The target is a bacterial general stress protein FMN-binding split barrel domain-containing protein.

Target sequence: MKDRQTTFDRIRALVRGIQFAMLTTESPGGLRSRPMTTLSTDEDGDLWFFVSLRSDVAMEVSQNPHVNLAYSEPDEKKFVSITGRAMIVLDADRKKALWNPMARAWFGGPEDPDLGLIKVSVREAEYWDGVTNQMVSLFEPAMAGVH

Starting antibody Fv, numbered sequentially along each chain: VH: QVQLPESGPRLVKPSETLSLTCSVSGESISNSNLEWTWIRQHPGKGLEWIGNIFGNGKTNYSPSLKTRLTISIDTSKNQFYLRLNSATAADTAVYYCARSSFEIDPDSPFLLNMAVWGQGTTVTVSS VL: DIVMTQSPLSLPVTPGEPASISCRSSQSVLDSDGNIYLDWYLQKPGQSPQLLIYLASKRFSGVPDRFSGSGSGTYFTLKISRVEAEDVGVYYCMQNLYTDQTFGQGTKVEIK

Computed backbone of the complex, before any changes:
Amino acid sequence: MKDRQTTFDRIRALVRGIQFAMLTTESPGGLRSRPMTTLSTDEDGDLWFFVSLRSDVAMEVSQNPHVNLAYSEPDEKKFVSITGRAMIVLDADRKKALWNPMARAWFGGPEDPDLGLIKVSVREAEYWDGVTNQMVSLFEPAMAGVH
Amino acid sequence: QVQLPESGPRLVKPSETLSLTCSVSGESISNSNLEWTWIRQHPGKGLEWIGNIFGNGKTNYSPSLKTRLTISIDTSKNQFYLRLNSATAADTAVYYCARSSFEIDPDSPFLLNMAVWGQGTTVTVSS
Amino acid sequence: DIVMTQSPLSLPVTPGEPASISCRSSQSVLDSDGNIYLDWYLQKPGQSPQLLIYLASKRFSGVPDRFSGSGSGTYFTLKISRVEAEDVGVYYCMQNLYTDQTFGQGTKVEIK
């Protein structure tokens, strides 16, 4: 439990300040990706996004929940790959709790009937380690021989 | 620097349409991180938010004005507009345009500030 | 629809003394990450409003450090540690979380 919470805290720290994740979904024509704004990372490590319920991404997630989230900030050499399972959430209290002013560009408010949420439950997470020049799992111990 | 001069008729007759233009200079109105806003101030009164528009054409309106209000954008002229139908004396005010900016910050990823305002234009609705 | 209520509505001041203005919202303006979408503006006589404080406590660039904002939940305060003659005008709080943004009624600060 403490190790999982520490990993979720590290995911939160790594993606903080990165405006967009590329969310990859499965479609009939193959894998598709689009930019999505991360609303929050909750205490269970789930990642939340607003979505239009009429969008292709909402349909694709409903049909196949397996997704990837890629975060990239090249100037700071930050690269994160998150493998997860997505679901659509319609809970009105959650939509109000996650509301932020940037959503005004797309939705009329937290009560907008087109407004949905995507919750991504993290299964695997990897980040770029500039010392070893490779992607490293966040679910592994931080260093060999430390604790 | 960014400037937002308002322009339009200073006198509008009752029942006619109040029409104003905000001309944006110093940046592109189609920048996706920016929100373009109309605000008014009645004589001797406080500030009242009217509505906004984004570069993608999305609008949001004050509930009290929504049935009479249209805000639109022309990205080729770098301008956005206010139309308020069926004007009455109660619409007499100084009208401001303003710009809000969303910024990314490691501690607060969606910083919002409405830091840029026009000089204001007075519109009188009377016979 | 969030109502913003300021107190006092009129605040006579003596230069060099502190001043304090309160703003109360009818509901929370806090998001889940703890960001507080509460702005403070000053409208000097004959001028357009100017931003002083955003996110309840962040001072906008170029604003003197005698201005400070604080508060949480539904109660917010703007403080001026030492009022100067140039600080006269009407101060407004505004919630900037929801689509229908709302201002307080204003607090007129003037020299006694």

All structures and effects on binding described here are computed, not measured.

## Variant 1: heavy 58 and 106

The first variant carries heavy K58R and P106L. In the starting design, which is the initial parent, K58 in CDR-H2 lies against target A105, W106 and F107, while P106 in CDR-H3 grazes target R16 and G17. Predicted affinity is essentially unchanged, and the parent stays. The arginine keeps A105 and W106 but loses F107, and the leucine finds no stable partner. Either long, basic side chain appears able to cover this nonpolar patch.

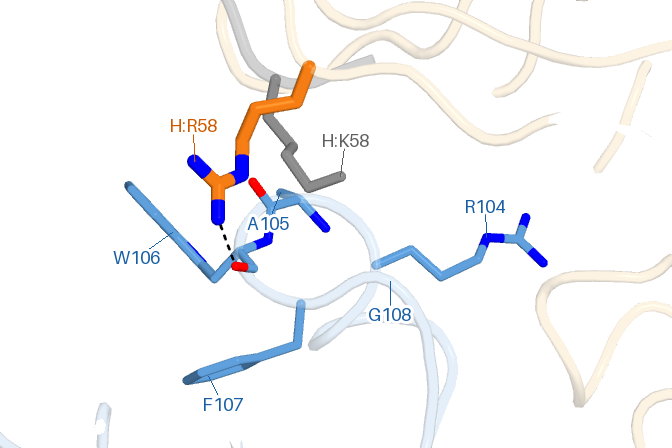
Heavy K58R beside target A105, W106 and F107, with the old side chain gray, the new one orange and target residues blue. The close-ups each come from a single predicted structure, whose polar contacts are dashed; the discussion ignores those that don't recur across predictions.

## Variant 2: heavy 104 and light 32

Heavy I104L alters a CDR-H3 residue that skims target Q19, and light S32P a CDR-L1 residue just reaching target A97 and L98. Predicted affinity holds level, so neither is kept. The proline settles against L98, but the leucine has no lasting contact. Such small exchanges at the rim probably bury little extra surface.

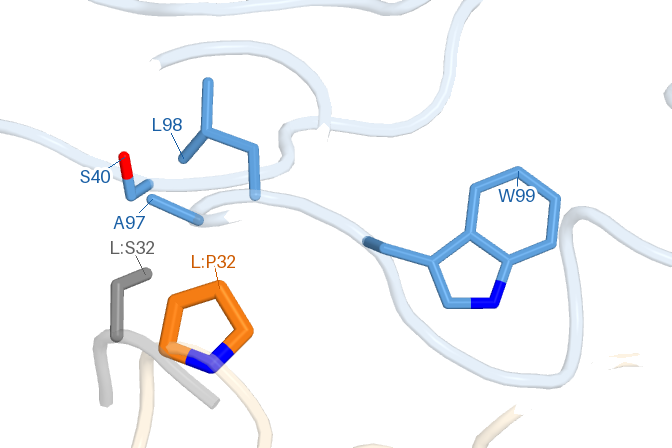
Light S32P with target S40, A97, L98 and W99.

## Variant 3: heavy 58 and 110, light 33 and 98

Heavy K58I and F110L are combined with light D33N and Y98W. Heavy K58 covers target A105 to F107, and F110 in CDR-H3 meets target M102. Light D33 grazes target L39, while Y98 in CDR-L3 touches target W99 and P110 and hydrogen bonds through its backbone to target R104.

There is no appreciable change in predicted affinity, and the parent remains. Heavy I58 retains A105 and W106, suggesting that charge is dispensable there, and heavy L110 and light N33 keep their predecessors' contacts. Light W98 trades P110 for target K96, which loses its hydrogen bond to light Q27, so gains and losses may cancel.

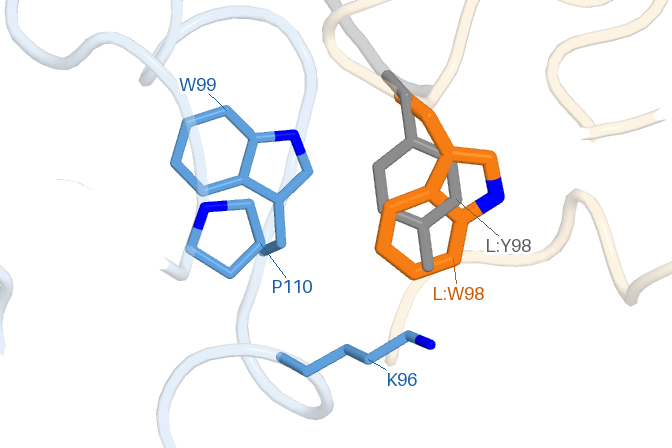
Light Y98W with target K96, W99 and P110.

## Variant 4: heavy 54, 58, 60 and 102

This variant makes heavy F54L, K58L, N60L and F102V. In CDR-H2, F54 rests on target R104 and A105, K58 spans A105 to F107, and N60 hydrogen bonds to the R104 backbone. F102 in CDR-H3 contacts target P101 and M102.

Predicted affinity falls, and the variant is dropped. No reliable pose emerges, so new contacts cannot be assigned. Removing two aromatic rings and a hydrogen-bonding amide together plausibly undermines the grip on this target helix.

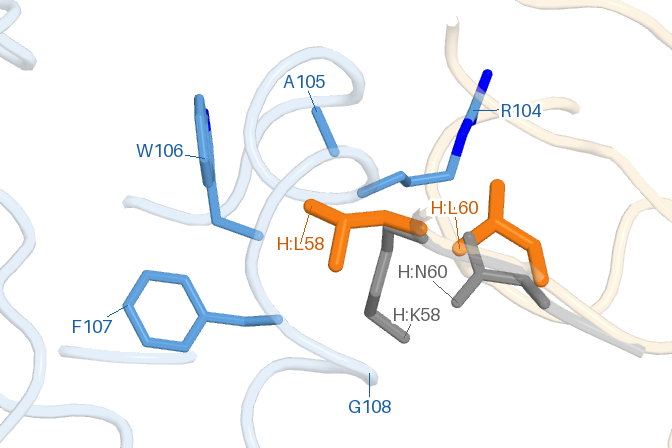
Heavy K58L and N60L, laid onto the parent's pose, with target R104 through G108.

## Variant 5: heavy 60 and 104

Heavy N60H replaces the asparagine bonded to the target R104 backbone, and heavy I104W the isoleucine at the edge of target Q19. Predicted affinity rises, making this the new parent.

The histidine preserves the hydrogen bond and adds ring contacts with R104 and target G108. The tryptophan spreads across the target loop of R16, G17, I18 and Q19, which isoleucine hardly reached. Both probably help by covering more surface, although their shares cannot be separated.

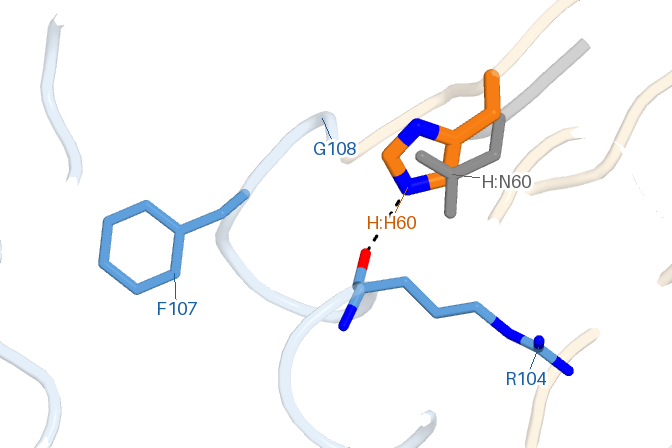
Heavy N60H with target R104, F107 and G108.

## Variant 6: heavy 54 and 106

Heavy F54M changes the ring lying over target R104 and A105, and heavy P106E the proline near target R16 and G17. The pair lowers predicted affinity and is discarded. Methionine reaches only A105, and glutamate forms no persistent contact despite the nearby arginine. Losing a flat aromatic face against R104 may be costly, as may losing proline's restraint on CDR-H3.

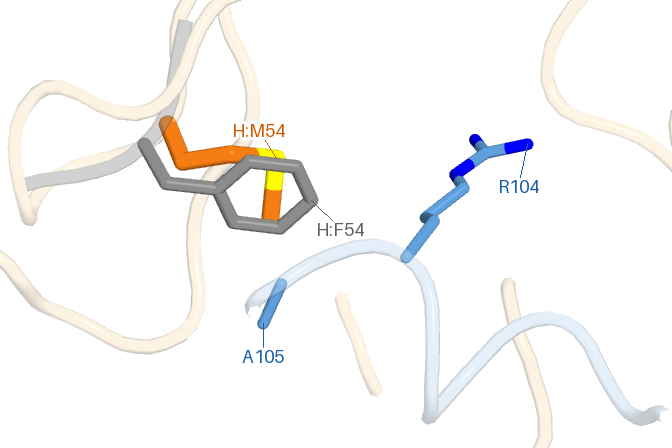
Heavy F54M with target R104 and A105.

## Variant 7: heavy 56 and 110

The mutations are heavy N56R and F110L. N56 in CDR-H2 hydrogen bonds to the target A105 backbone, and F110 now touches target T37, N100 and M102. With predicted affinity about the same, the parent is retained. Arginine keeps the hydrogen bond and adds contact with target W106, whereas leucine disengages. The gain may offset the loss, or both may be minor.

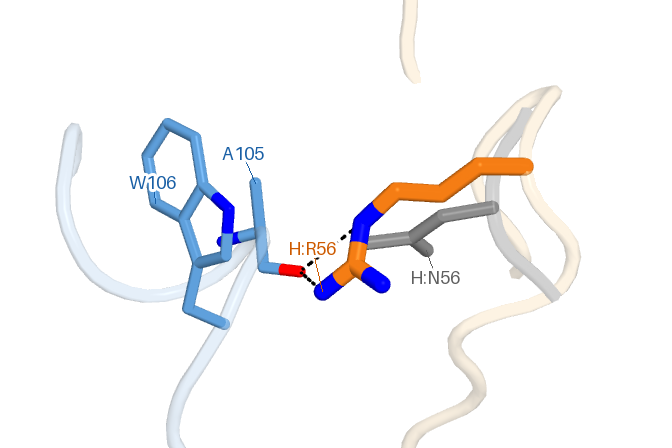
Heavy N56R with target A105 and W106.

## Variant 8: heavy 110 and light 97

Heavy F110Y adds a hydroxyl to the ring facing target T37, N100 and M102. Light L97Q alters a CDR-L3 residue that contacts target W99 and P101 and bonds to W99 through its backbone. Predicted affinity hardly moves, and neither mutation is adopted. Tyrosine only brushes M102, while glutamine retains P101 and the hydrogen bond. That bond needs no particular side chain, which may explain the tolerance.

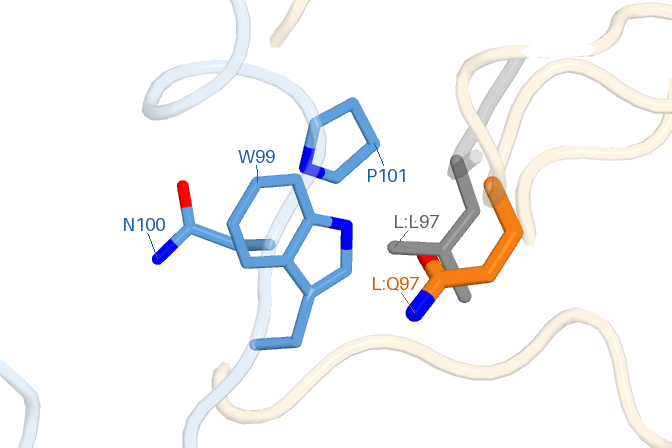
Light L97Q with target W99, N100 and P101.

## Variant 9: heavy 104 and 112

Heavy W104Q replaces the tryptophan covering target R16 to Q19, and heavy L112F enlarges a CDR-H3 residue resting on target P101. Here predicted affinity falls, leaving the parent in place. Glutamine makes only a glancing contact with Q19. Phenylalanine adds target M102, but heavy F102 loses P101. The uncovered loop is the likelier cause, though crowding at P101 could contribute.

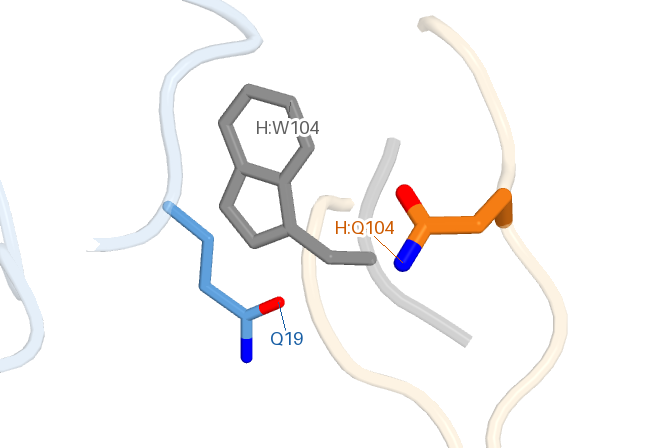
Heavy W104Q near target Q19, with the parent laid onto the variant's pose.

## Variant 10: heavy 35, 60, 106 and 110

Heavy E35D, H60V, P106D and F110W are made together. E35 in CDR-H1 forms a salt bridge with target R104, and H60 bonds to that residue's backbone while touching R104 and G108. P106 skims target R16 and G17, and F110 meets target T37, N100 and M102.

Predicted affinity falls sharply, and the set is rejected. The shorter aspartate keeps the salt bridge, but valine cannot supply the side-chain hydrogen bond and retains only G108. Neither D106 nor W110 engages steadily, and heavy W104 loses target I18. A weakened hold on R104 and a disturbed CDR-H3 are plausible causes.

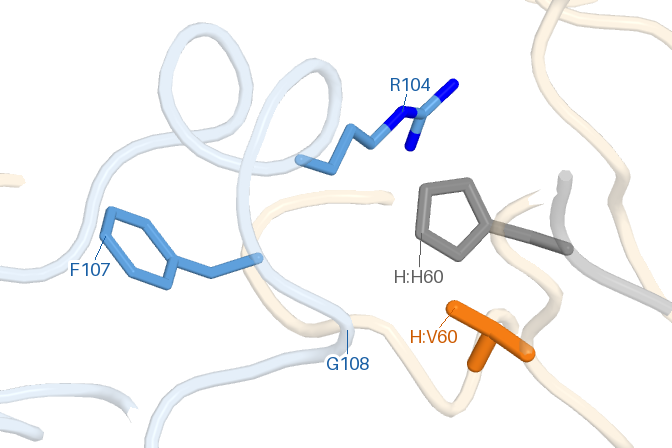
Heavy H60V with target R104, F107 and G108.

## Variant 11: heavy 102 and light 101

Heavy F102N changes the ring against target P101 and M102, and light Q101R a CDR-L3 glutamine at the fringe of target R104. A large fall in predicted affinity follows, so the parent stands. The complex cannot be modelled with confidence. Asparagine is probably a poor match for the hydrophobic patch, and the added arginine may repel R104.

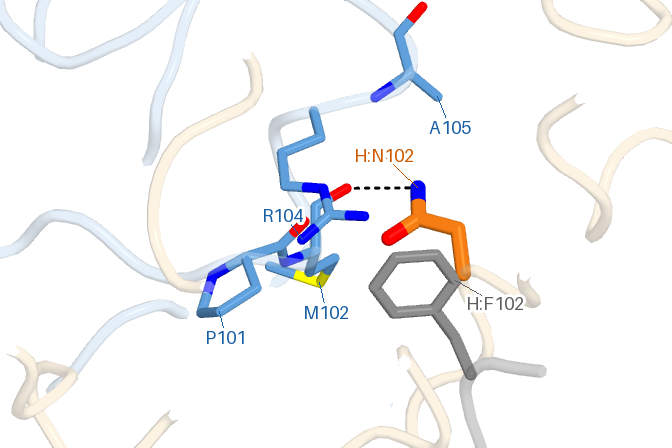
Heavy F102N with target P101, M102, R104 and A105.

## Variant 12: heavy 104 and light 97

Heavy W104L and light L97V shrink the side chains contacting target R16 to Q19 and target W99 and P101, respectively. The variant falls below the parent in predicted affinity and is set aside. Heavy L104 only grazes Q19, and light V97 keeps its backbone bond to W99 but loses both packing contacts. Since leucine, like glutamine, leaves the loop uncovered, heavy 104 seems to need tryptophan's breadth rather than hydrophobicity alone.

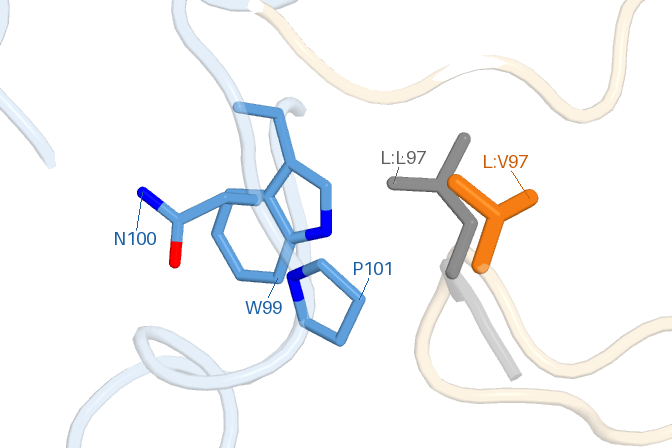
Light L97V with target W99, N100 and P101.

## Variant 13: heavy 112 and light 98

Heavy L112Y alters the leucine on target P101. Light Y98F removes the hydroxyl from a residue touching target W99 and P110, with a backbone bond to target R104. Predicted affinity stays about level, and the parent is unchanged. Heavy Y112 keeps P101 and adds packing and a hydrogen bond to R104, while light F98 is left with faint contacts. The two effects may balance.

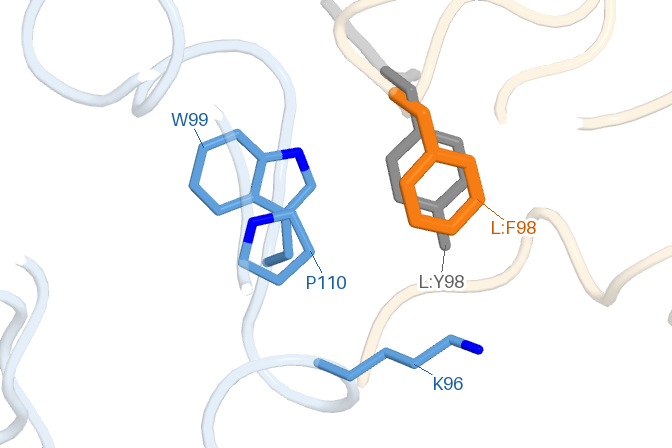
Light Y98F with target K96, W99 and P110.

## Variant 14: heavy 110 and light 32

Heavy F110W enlarges the ring at target T37, N100 and M102, and light S32Y replaces the serine bordering target A97 and L98. Together they raise predicted affinity and are carried forward.

The tyrosine bridges target S40 and L98, while the tryptophan holds N100 and M102 but gives up T37. Tyrosine's longer reach is a plausible source of the gain, since proline met only L98 and W110 also appeared in a variant that fared badly. Neither mutation is tested alone, however.

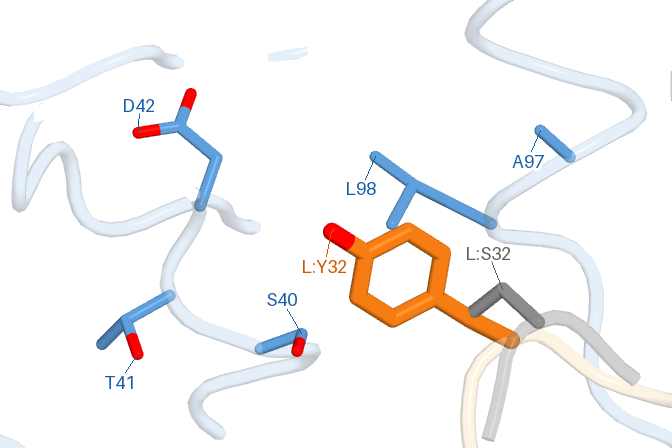
Light S32Y with target S40, T41, D42, A97 and L98.

## Variant 15: heavy 32, 105 and 112, light 30

Heavy S32G, D105E and L112V accompany light L30V. Heavy S32 in CDR-H1 brushes target M102, and L112 rests on target P101. Heavy D105 and light L30 have no stable target contact.

Predicted affinity rises, and this variant becomes the parent. The mutated positions contact the target much as before. Elsewhere, heavy F102 and light N96 gain contacts with target R104 and heavy W110 reaches P101, while heavy H60 loses its packing. The loops may settle more favorably, but the contacts do not clearly explain the gain.

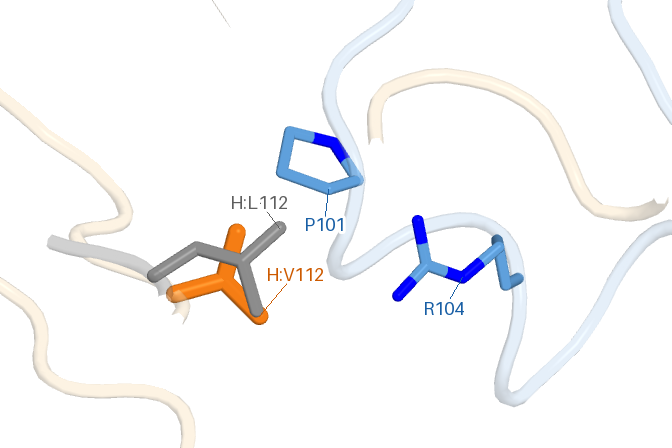
Heavy L112V with target P101 and R104.

## Variant 16: heavy 102 and 107, light 96 and 98

Heavy F102L and D107V are paired with light N96P and Y98F. Heavy F102 contacts target P101, M102 and R104, and D107 grazes target R16. In CDR-L3, N96 bonds to R104 through both backbone and side chain, and Y98 touches target W99 and P110.

Predicted affinity falls steeply, and the parent is kept. Heavy L102 retains only M102, while V107 still grazes R16. Light P96 loses the side-chain bond, F98 loses P110, and neighboring L97 loses its backbone bond to R104. Y98F was tolerated earlier, so the smaller side chain at heavy 102 and the proline are stronger suspects.

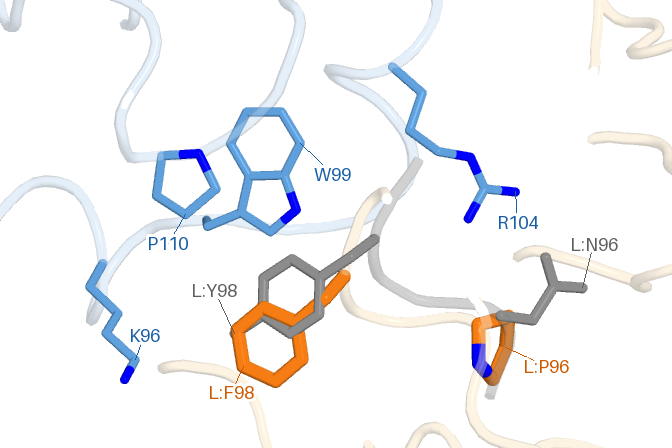
Light Y98F and N96P with target K96, W99, R104 and P110.

## The resulting design

Variant 15 is the best overall, with a confidently modelled interface and predicted affinity far above the start. It carries heavy S32G, N60H, I104W, D105E, F110W and L112V, and light L30V and S32Y.

Final sequence: VH: QVQLPESGPRLVKPSETLSLTCSVSGESISNGNLEWTWIRQHPGKGLEWIGNIFGNGKTHYSPSLKTRLTISIDTSKNQFYLRLNSATAADTAVYYCARSSFEWEPDSPWLVNMAVWGQGTTVTVSS VL: DIVMTQSPLSLPVTPGEPASISCRSSQSVVDYDGNIYLDWYLQKPGQSPQLLIYLASKRFSGVPDRFSGSGSGTYFTLKISRVEAEDVGVYYCMQNLYTDQTFGQGTKVEIK

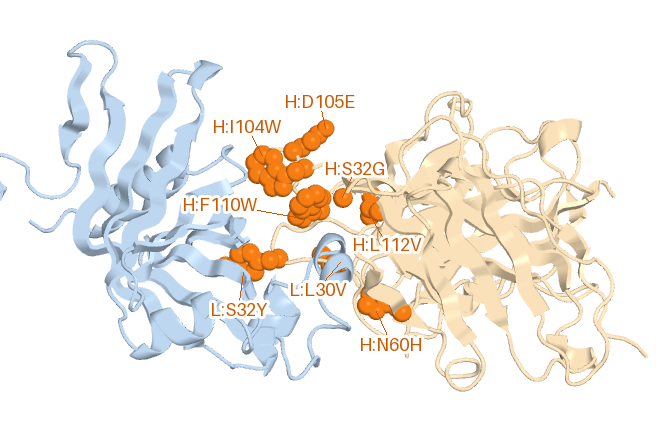
The final complex, with the target pale blue, the binder pale orange and side chains that differ from the start shown as orange spheres.

## What the predictions favor

The interface centers on target W99 to G108, especially R104. The predictions favor meeting this arginine with an acid at heavy 35, a hydrogen bond to its backbone from heavy 60, preferably histidine, and hydrogen bonds from light N96 and L97. Phenylalanines at heavy 54 and 102 cover the surrounding helix, and every variant replacing either loses predicted affinity.

At the rim, large aromatics are favored: tryptophan at heavy 104 for the target loop around G17 to Q19, and tyrosine at light 32 for target S40 and L98. Heavy 56, 58, 110 and 112 accept more varied side chains.

The predictions argue against aliphatic residues at heavy 60, smaller side chains at heavy 102 or 104, acids at heavy 106, proline at light 96 and arginine at light 101. Because every mutation is tested alongside others, these preferences remain inferences.